# Side-chain changes in a minibinder against an AraC-type domain

The target is an AraC-type arabinose-binding/dimerisation domain-containing protein from Atribacteria.

Target sequence: MKIKKNHELNGVQIPKPFNREVRIIFSPDIDEGCGCNLIQAIIYPFSKTDYRYRDRVEIVFIVSGKGIFVCNDQEYPIESDSAIFIEKGDKIQIVNTESKNLNLVSFYPNPYNSYELYQKLLNAAEMAQREKTEQ

Starting binder sequence: SGEFKETLEALKEQFIQARKENSEEAFEQVLQDYREAVEAVQKSGKLSKREIFRLIQEFFQELFKIIENN

The predicted pose of the binder on its target:
């Protein structure tokens, strides 16, 4: 049995334009016998995630706050106690529309290695910088 | 181990250089080399899963800071 508390977990700070903190809570490459990823994201006021395709199922639970879930160019309001089932092939983004943090947990039943998750986030941040430079 | 940490420091420097050159090819090479280094250390058994994860997380935090500061 393991208990992981928020103050004992280190997060990674994602820079603009996708300002948020991301914590990997449980993952198979860290936690023996774990068959999934469990991840927390804290999306800062008026910030958002990158808008990208998912190559596997993801389940999101909104712990607190409000925002907009964008899926395949359609917008859906979300709030605390919302649960979202994201299918393989969906293009998704989560937007914090409020002046308070949007706190969510992501669950991948078919897990990534932890470094793959970080690489996806890094690539999104770098591509955003390239778009600015090319304009 | 110190060897993996040294490899990560070299990759960080290559990432900085790839950004200075604005080279997509150099960026993709850094990511590929990183994946290979992680796979090698995981297979080696020289470090625990927890220590490898800590080093991976520190590495990416540093890279995100580099992106932010530019």

All structures and binding effects described here are computed, not measured.

## Along the target helix from Tyr115 to Gln129

Round 1 introduces Val38→Ile + Phe60→Tyr into the starting binder, the initial reference. Val38, in helix 2, touches target Tyr115; Phe60, in helix 3, lies against target Tyr118, Gln119 and Leu122. The pair is flagged for a predicted affinity gain and becomes the reference. Ile38 stays on target Tyr115, while Tyr60 keeps the old contacts, reaches Tyr115 and hydrogen-bonds to Gln119. Fuller coverage of this patch may explain the gain, though neither change is isolated.

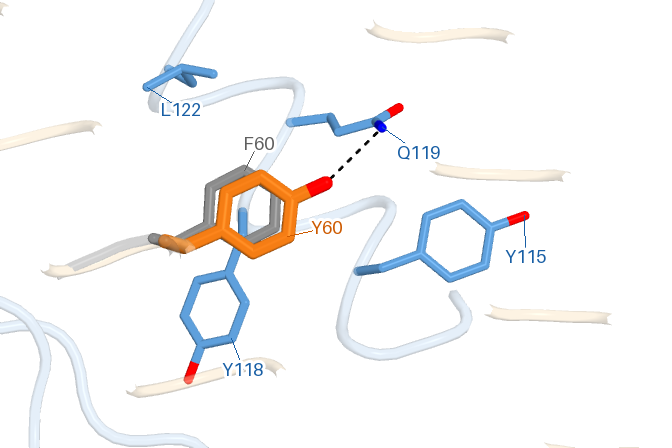
Phe60→Tyr beside target Tyr115, Tyr118, Gln119 and Leu122, with the old side chain gray, the new one orange and target residues blue. Dashes in these pictures mark polar contacts in a single prediction; only those that persist from model to model count as bonds in the text.

Round 2 makes Lys49→Asn + Ile67→Val, at opposite ends of helix 3. Lys49 touches target Asp29 and Ile30 and forms a salt bridge with Glu32; Ile67 contacts target Leu122, Ala125, Glu126 and Gln129. With these changes, predicted affinity falls sharply, and the reference stands. Neutral Asn49 loses the salt bridge, and the shorter Val67 keeps only target Ala125 and Gln129. Both ends of the helix probably lose grip.

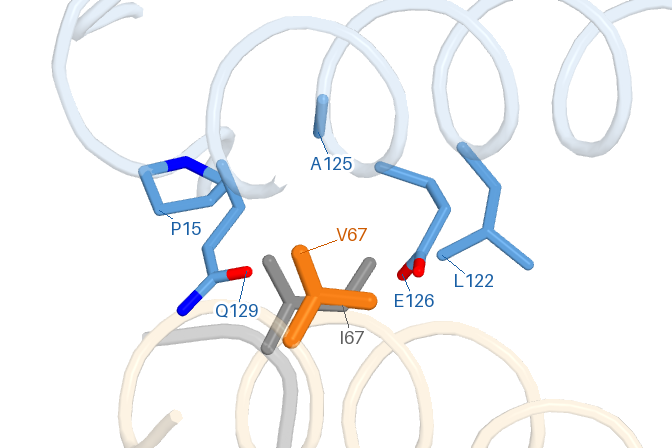
Ile67→Val with target Leu122, Ala125, Glu126 and Gln129.

Round 3 tests Glu39→Met + Ile67→Ser. Glu39, in helix 2, rests against and hydrogen-bonds to target Tyr115, while Ile67 covers the stretch from Leu122 to Gln129. Predicted target engagement is reduced, so neither change is kept. Met39 only grazes target Tyr115. Ser67 hydrogen-bonds to target Glu126 but gives up the nonpolar contacts, and an exposed hydrogen bond seems poor compensation for the combined losses.

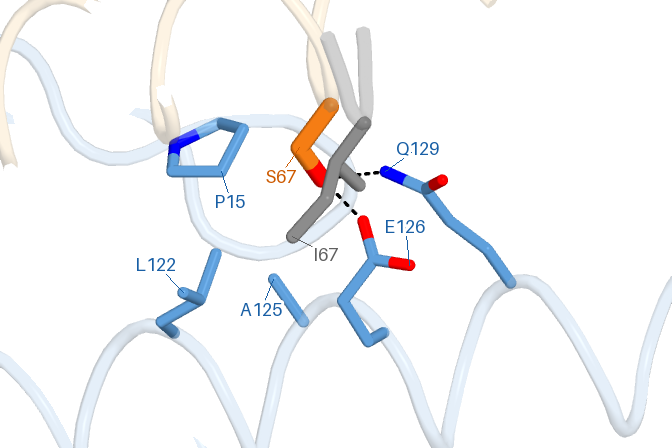
Ile67→Ser with target Leu122, Ala125, Glu126 and Gln129.

## The rim near target Met127 and Arg130

Round 4 combines Glu6→Lys + Asn22→Gly + Glu24→Leu. Glu6, in helix 1, has no lasting target contact; Asn22, in the following loop, and Glu24, in helix 2, only brush target Arg130. With all three included, the binder is expected to outbind the reference, which it replaces. Gly22 makes a backbone hydrogen bond to target Arg130, Leu24 meets Met127, and Lys6 remains out of contact. A more pliable loop and a new hydrophobic pairing are plausible contributors.

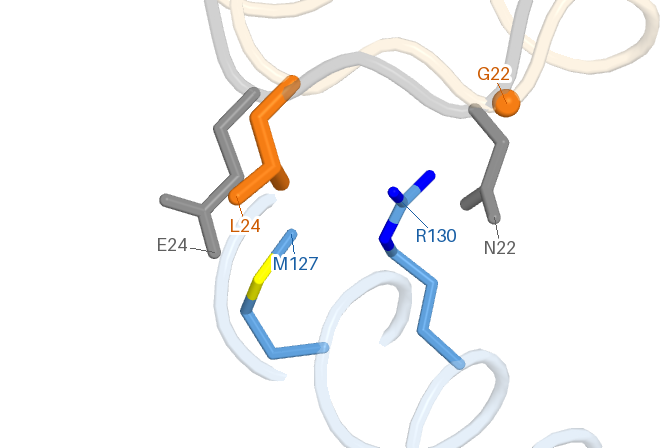
Glu24→Leu and Asn22→Gly with target Met127 and Arg130.

Round 5 applies Leu24→Tyr + Phe27→Met + Phe53→Asn. Leu24 touches target Met127, and nearby Phe27 touches target Asn123, Glu126 and Met127. Phe53, in helix 3, sits among target Ile24, Ile30, Ser114 and Tyr118. The set is flagged for a large predicted affinity loss and is dropped. Tyr24 contacts target Arg130 instead, Met27 keeps only Glu126, and Asn53 only Ile30. Uncovering target Met127 and leaving a largely hydrophobic pocket underfilled could both be costly.

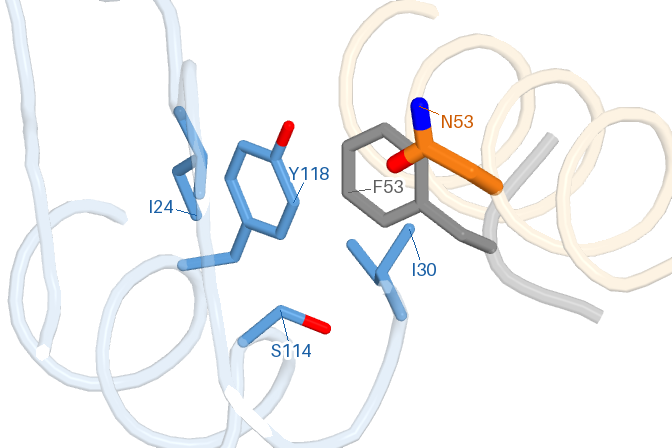
Phe53→Asn with target Ile24, Ile30, Ser114 and Tyr118.

## The contact faces of binder helices 2 and 3

Round 6 makes Glu39→Arg + Gln57→Leu + Tyr60→Phe. Glu39 hydrogen-bonds to target Tyr115, Gln57 to target Tyr118 and the Asn10 backbone, and Tyr60 to target Gln119. Computed affinity drops steeply, leaving the reference in place. Arg39 scarcely reaches target Tyr115, while Leu57 and Phe60 still touch the target but cannot form side-chain hydrogen bonds. Removing these polar links together is a likely cause, without showing that each is needed.

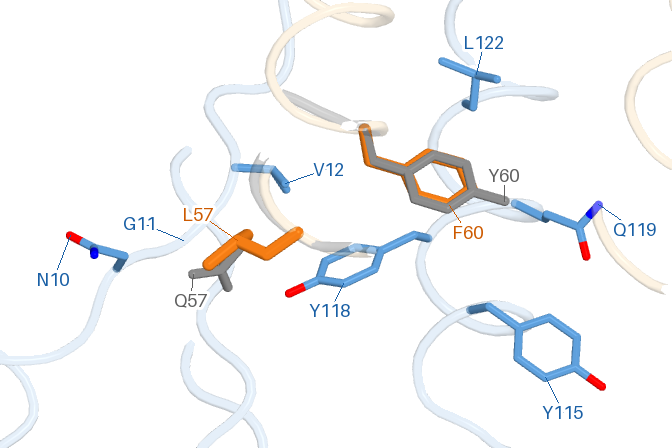
Tyr60→Phe and Gln57→Leu with target Asn10, Tyr115, Tyr118 and Gln119.

Round 7 tests Phe27→Ile + Arg35→Ile, both in helix 2. Phe27 spans target Asn123, Glu126 and Met127, and Arg35 lies against target Tyr115. Predicted engagement is greatly reduced, and the pair is discarded. Ile35 still touches target Tyr115, but Ile27 reaches only Glu126, and binder Phe53 loses target Tyr118. A compact, branched side chain at 27 probably cannot cover the same surface as a ring.

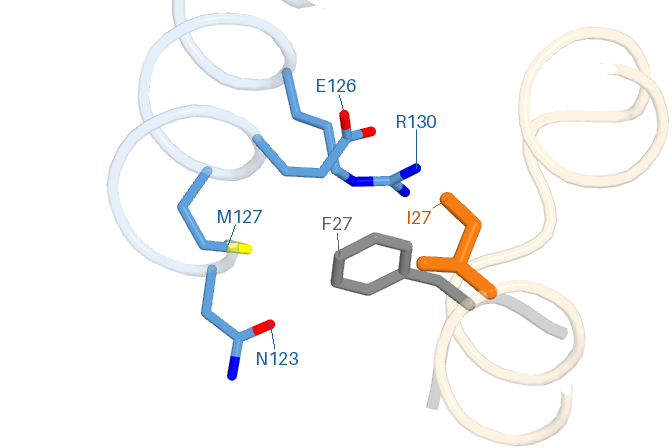
Phe27→Ile with target Asn123, Glu126, Met127 and Arg130.

Round 8 introduces Phe53→Lys + Ile67→Tyr. Phe53 occupies the pocket between target Ile24 and Tyr118, and Ile67 lies along target Leu122, Ala125, Glu126 and Gln129. This variant is expected to bind far more weakly than the reference and is set aside. Tyr67 keeps those neighbours, adds target Pro15 and hydrogen-bonds to Glu126, but Lys53 retains only Ile30. The contacts point to the vacated pocket as the likelier cause.

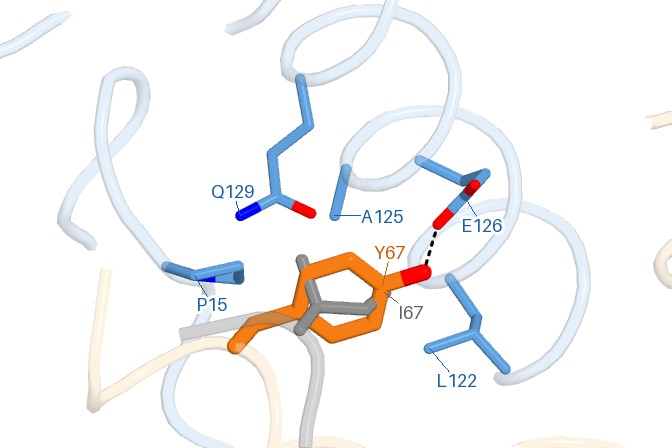
Ile67→Tyr with target Pro15, Leu122, Ala125, Glu126 and Gln129.

## Around target Tyr115, Gln119 and Ile30

Round 9 makes Leu31→Tyr + Tyr60→Ile. Leu31, in helix 2, touches target Gln119 and shares a backbone hydrogen bond with it. Tyr60 contacts target Tyr115, Tyr118 and Leu122 and hydrogen-bonds to Gln119. The pair is flagged for a predicted affinity gain and becomes the reference. Tyr31 lies against target Gln119 and hydrogen-bonds to Asn123, whereas Ile60 touches only Tyr118. Binder Tyr34 now hydrogen-bonds to the backbone of target Tyr115, and binder Arg35 to target Gln119. The smaller residue at 60 may let helix 2 take over this patch.

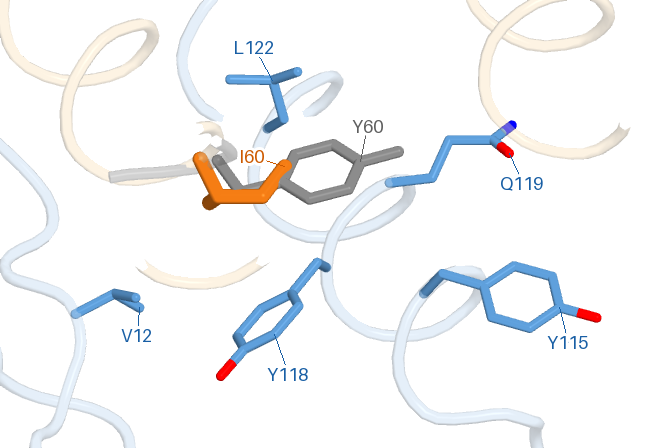
Tyr60→Ile with target Tyr115, Tyr118, Gln119 and Leu122.

Round 10 tests Tyr31→Leu + Tyr34→Phe, removing the residues that hydrogen-bond to target Asn123 and the Tyr115 backbone, respectively. Predicted affinity falls, and both tyrosines stay. Leu31 makes a backbone hydrogen bond to target Gln119 but no longer reaches Asn123, and Phe34 touches Tyr115 and Gln119 without hydrogen bonding. The missing hydroxyls may contribute, as may the lost contact between binder Phe15 and target Leu122.

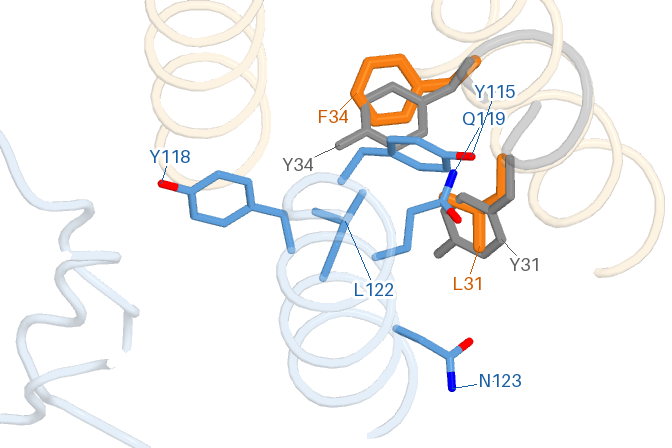
Tyr31→Leu and Tyr34→Phe with target Tyr115, Gln119 and Asn123.

Round 11 combines Tyr34→Phe + Lys49→Arg. Tyr34 rests against target Tyr115 and bonds to its backbone; Lys49 touches target Ile30 and pairs with Glu32. Modelled engagement is reduced, so the reference is retained. Phe34 again loses the hydrogen bond. Arg49 bonds to the backbone of target Pro28 and touches Ile30 and Glu32, but forms no salt bridge. Either change could be responsible, and preserving a charge need not preserve its pairing.

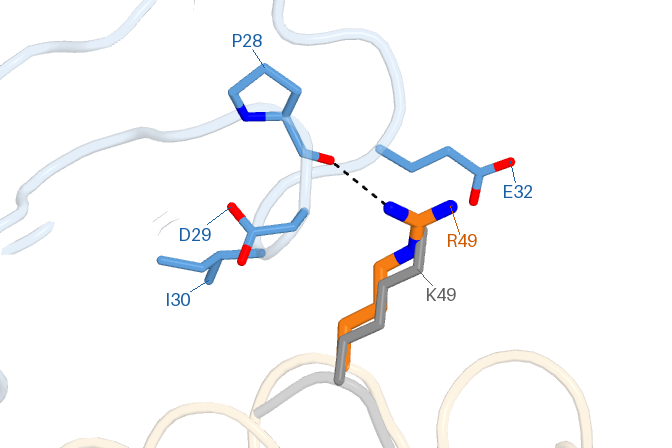
Lys49→Arg with target Pro28, Asp29, Ile30 and Glu32.

## The central contacts and their flanks

Round 12 applies Phe53→Leu + Gln57→Arg + Glu68→Tyr along helix 3. Phe53 fills its pocket, Gln57 hydrogen-bonds to target Tyr118 and the Asn10 backbone, and Glu68 touches target Pro15. With these changes, the binder is expected to fall far short of the reference, and none is kept. Leu53 reaches only target Ile30, and Arg57 keeps the bond to Asn10 but not to Tyr118. Tyr68 spreads over target Pro15, Lys16, Pro17, Ala125 and Gln129, yet this peripheral contact apparently cannot offset the central losses.

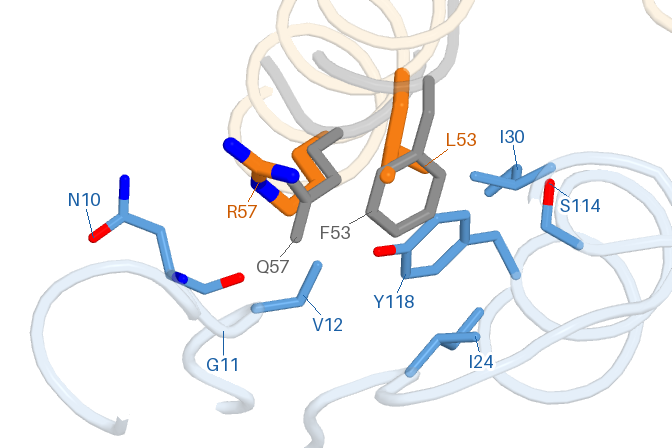
Gln57→Arg and Phe53→Leu with target Asn10, Ile24, Ile30, Ser114 and Tyr118.

Round 13 makes Gly22→Tyr + Arg35→Thr + Ile60→Gly. The Gly22 backbone bonds to target Arg130, Arg35 touches target Tyr115 and bonds to Gln119, and Ile60 contacts target Tyr118. The set is flagged for a large predicted affinity loss and is dropped. The complex cannot be modelled reliably, so no contacts explain the result. On general grounds, glycine within helix 3 and a bulky residue in the loop could each disturb the binder's shape.

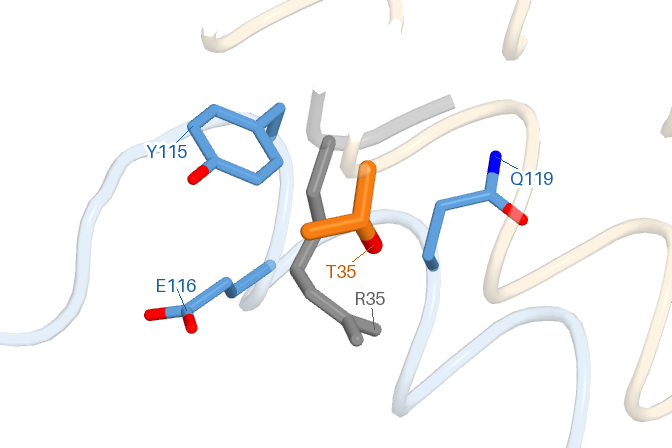
Arg35→Thr with target Tyr115, Glu116 and Gln119.

Round 14 tests Glu39→Ala + Leu63→Tyr. Glu39 hydrogen-bonds to target Tyr115, and Leu63, in helix 3, touches target Leu122. Predicted affinity falls sharply, and the reference stands. Ala39 has no lasting target contact, while Tyr63 gains no partner beyond target Leu122. The lost bond or crowding by the larger ring may matter, but the contacts do not readily explain so large a drop.

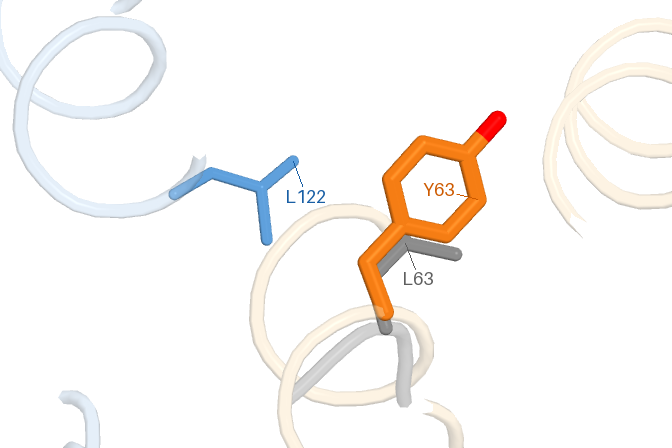
Leu63→Tyr with target Leu122.

Round 15 introduces Phe27→Asn + Lys49→Arg. Phe27 now lies against target Glu126, Met127 and Arg130, and Lys49 forms its salt bridge with target Glu32. Computed engagement is greatly reduced, so neither change is carried forward. Asn27 makes only a hydrogen bond to target Glu126, and binder Gly22 loses its bond to target Arg130. Arg49 bonds to the backbone of target Pro28 and Asp29, again without the salt bridge. The missing ring probably loosens the rim, though Arg49 may share the cost.

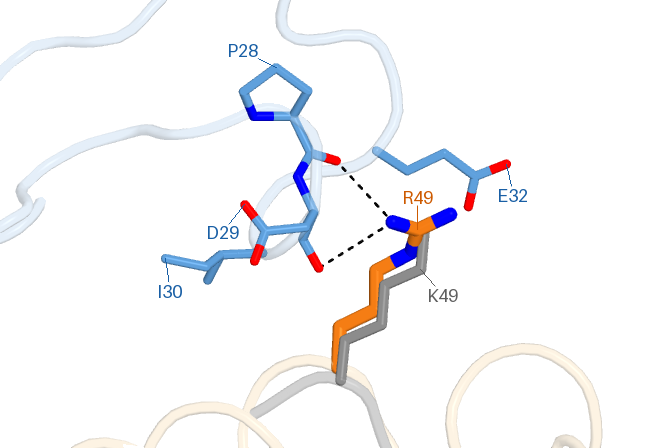
Lys49→Arg with target Pro28, Asp29, Ile30 and Glu32.

Round 16 makes Tyr31→Leu + Tyr34→Thr. Tyr31 touches target Gln119 and bonds to Asn123, and Tyr34 bonds to the backbone of target Tyr115. With this pair, the binder is expected to track the reference closely, and the reference is kept. Leu31 touches target Gln119 and makes a backbone hydrogen bond with Tyr115, which Thr34 and binder Ile60 also contact. This variant differs from round 10 only at position 34, so threonine is predicted to suit that site better than phenylalanine when Leu31 is present. The tyrosine hydroxyls thus appear dispensable, perhaps because a smaller residue lets the neighbours resettle.

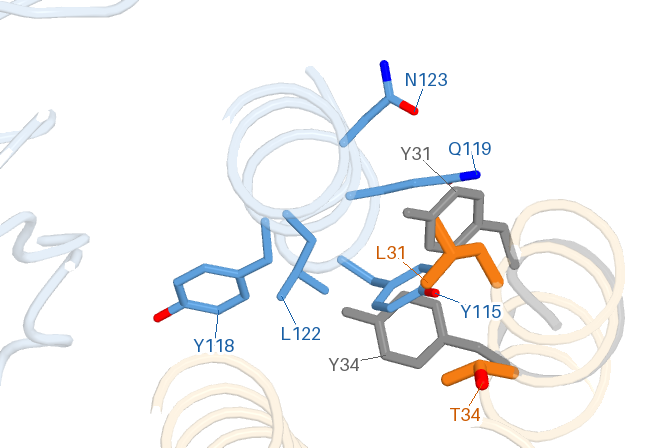
Tyr31→Leu and Tyr34→Thr with target Tyr115, Gln119 and Asn123.

## The interface as a whole

The best design is that of round 9, carrying Glu6→Lys + Asn22→Gly + Glu24→Leu + Leu31→Tyr + Val38→Ile + Phe60→Ile. Its interface is modelled with confidence, and it is predicted to bind far better than the starting design.

Final binder sequence: SGEFKKTLEALKEQFIQARKEGSLEAFEQVYQDYREAIEAVQKSGKLSKREIFRLIQEFIQELFKIIENN

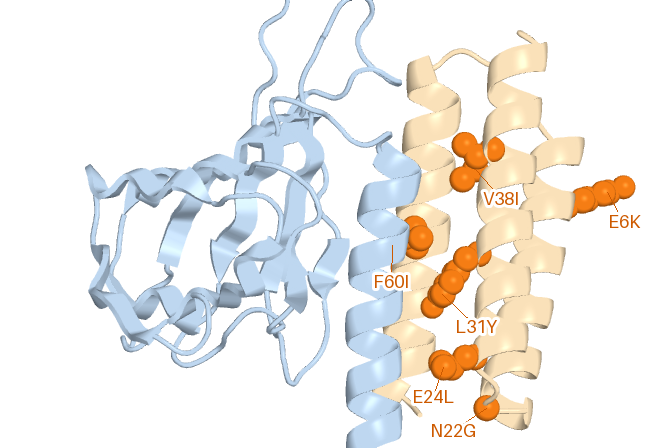
The final complex, with the target pale blue, the binder pale orange and side chains that differ from the start as orange spheres.

Because changes always come in groups, preferences at single positions are inferences. The predictions favor phenylalanine at binder position 53, in the pocket of target Ile24, Ile30, Ser114 and Tyr118, and at 27, against target Glu126, Met127 and Arg130. Every variant replacing either ring fares far worse. Binder Phe15, Leu63, Phe64 and Ile67 provide hydrophobic cover around target Leu122, although Phe15 and Phe64 are never varied.

The favored polar partners are binder Lys49 for target Glu32, Gln57 for target Tyr118 and the Asn10 backbone, and Glu39 for target Tyr115. At the rim, the predictions favor binder Gly22 and Leu24. The patch around target Tyr115 and Gln119 is more adaptable: with binder Arg35, Ile38 and Ile60 in place, either tyrosines at 31 and 34 or leucine paired with threonine serve about equally.

The predictions argue against non-aromatic residues at binder positions 27 and 53, shortening Ile67, using phenylalanine at 34, and trading central contacts for extra surface at the edge.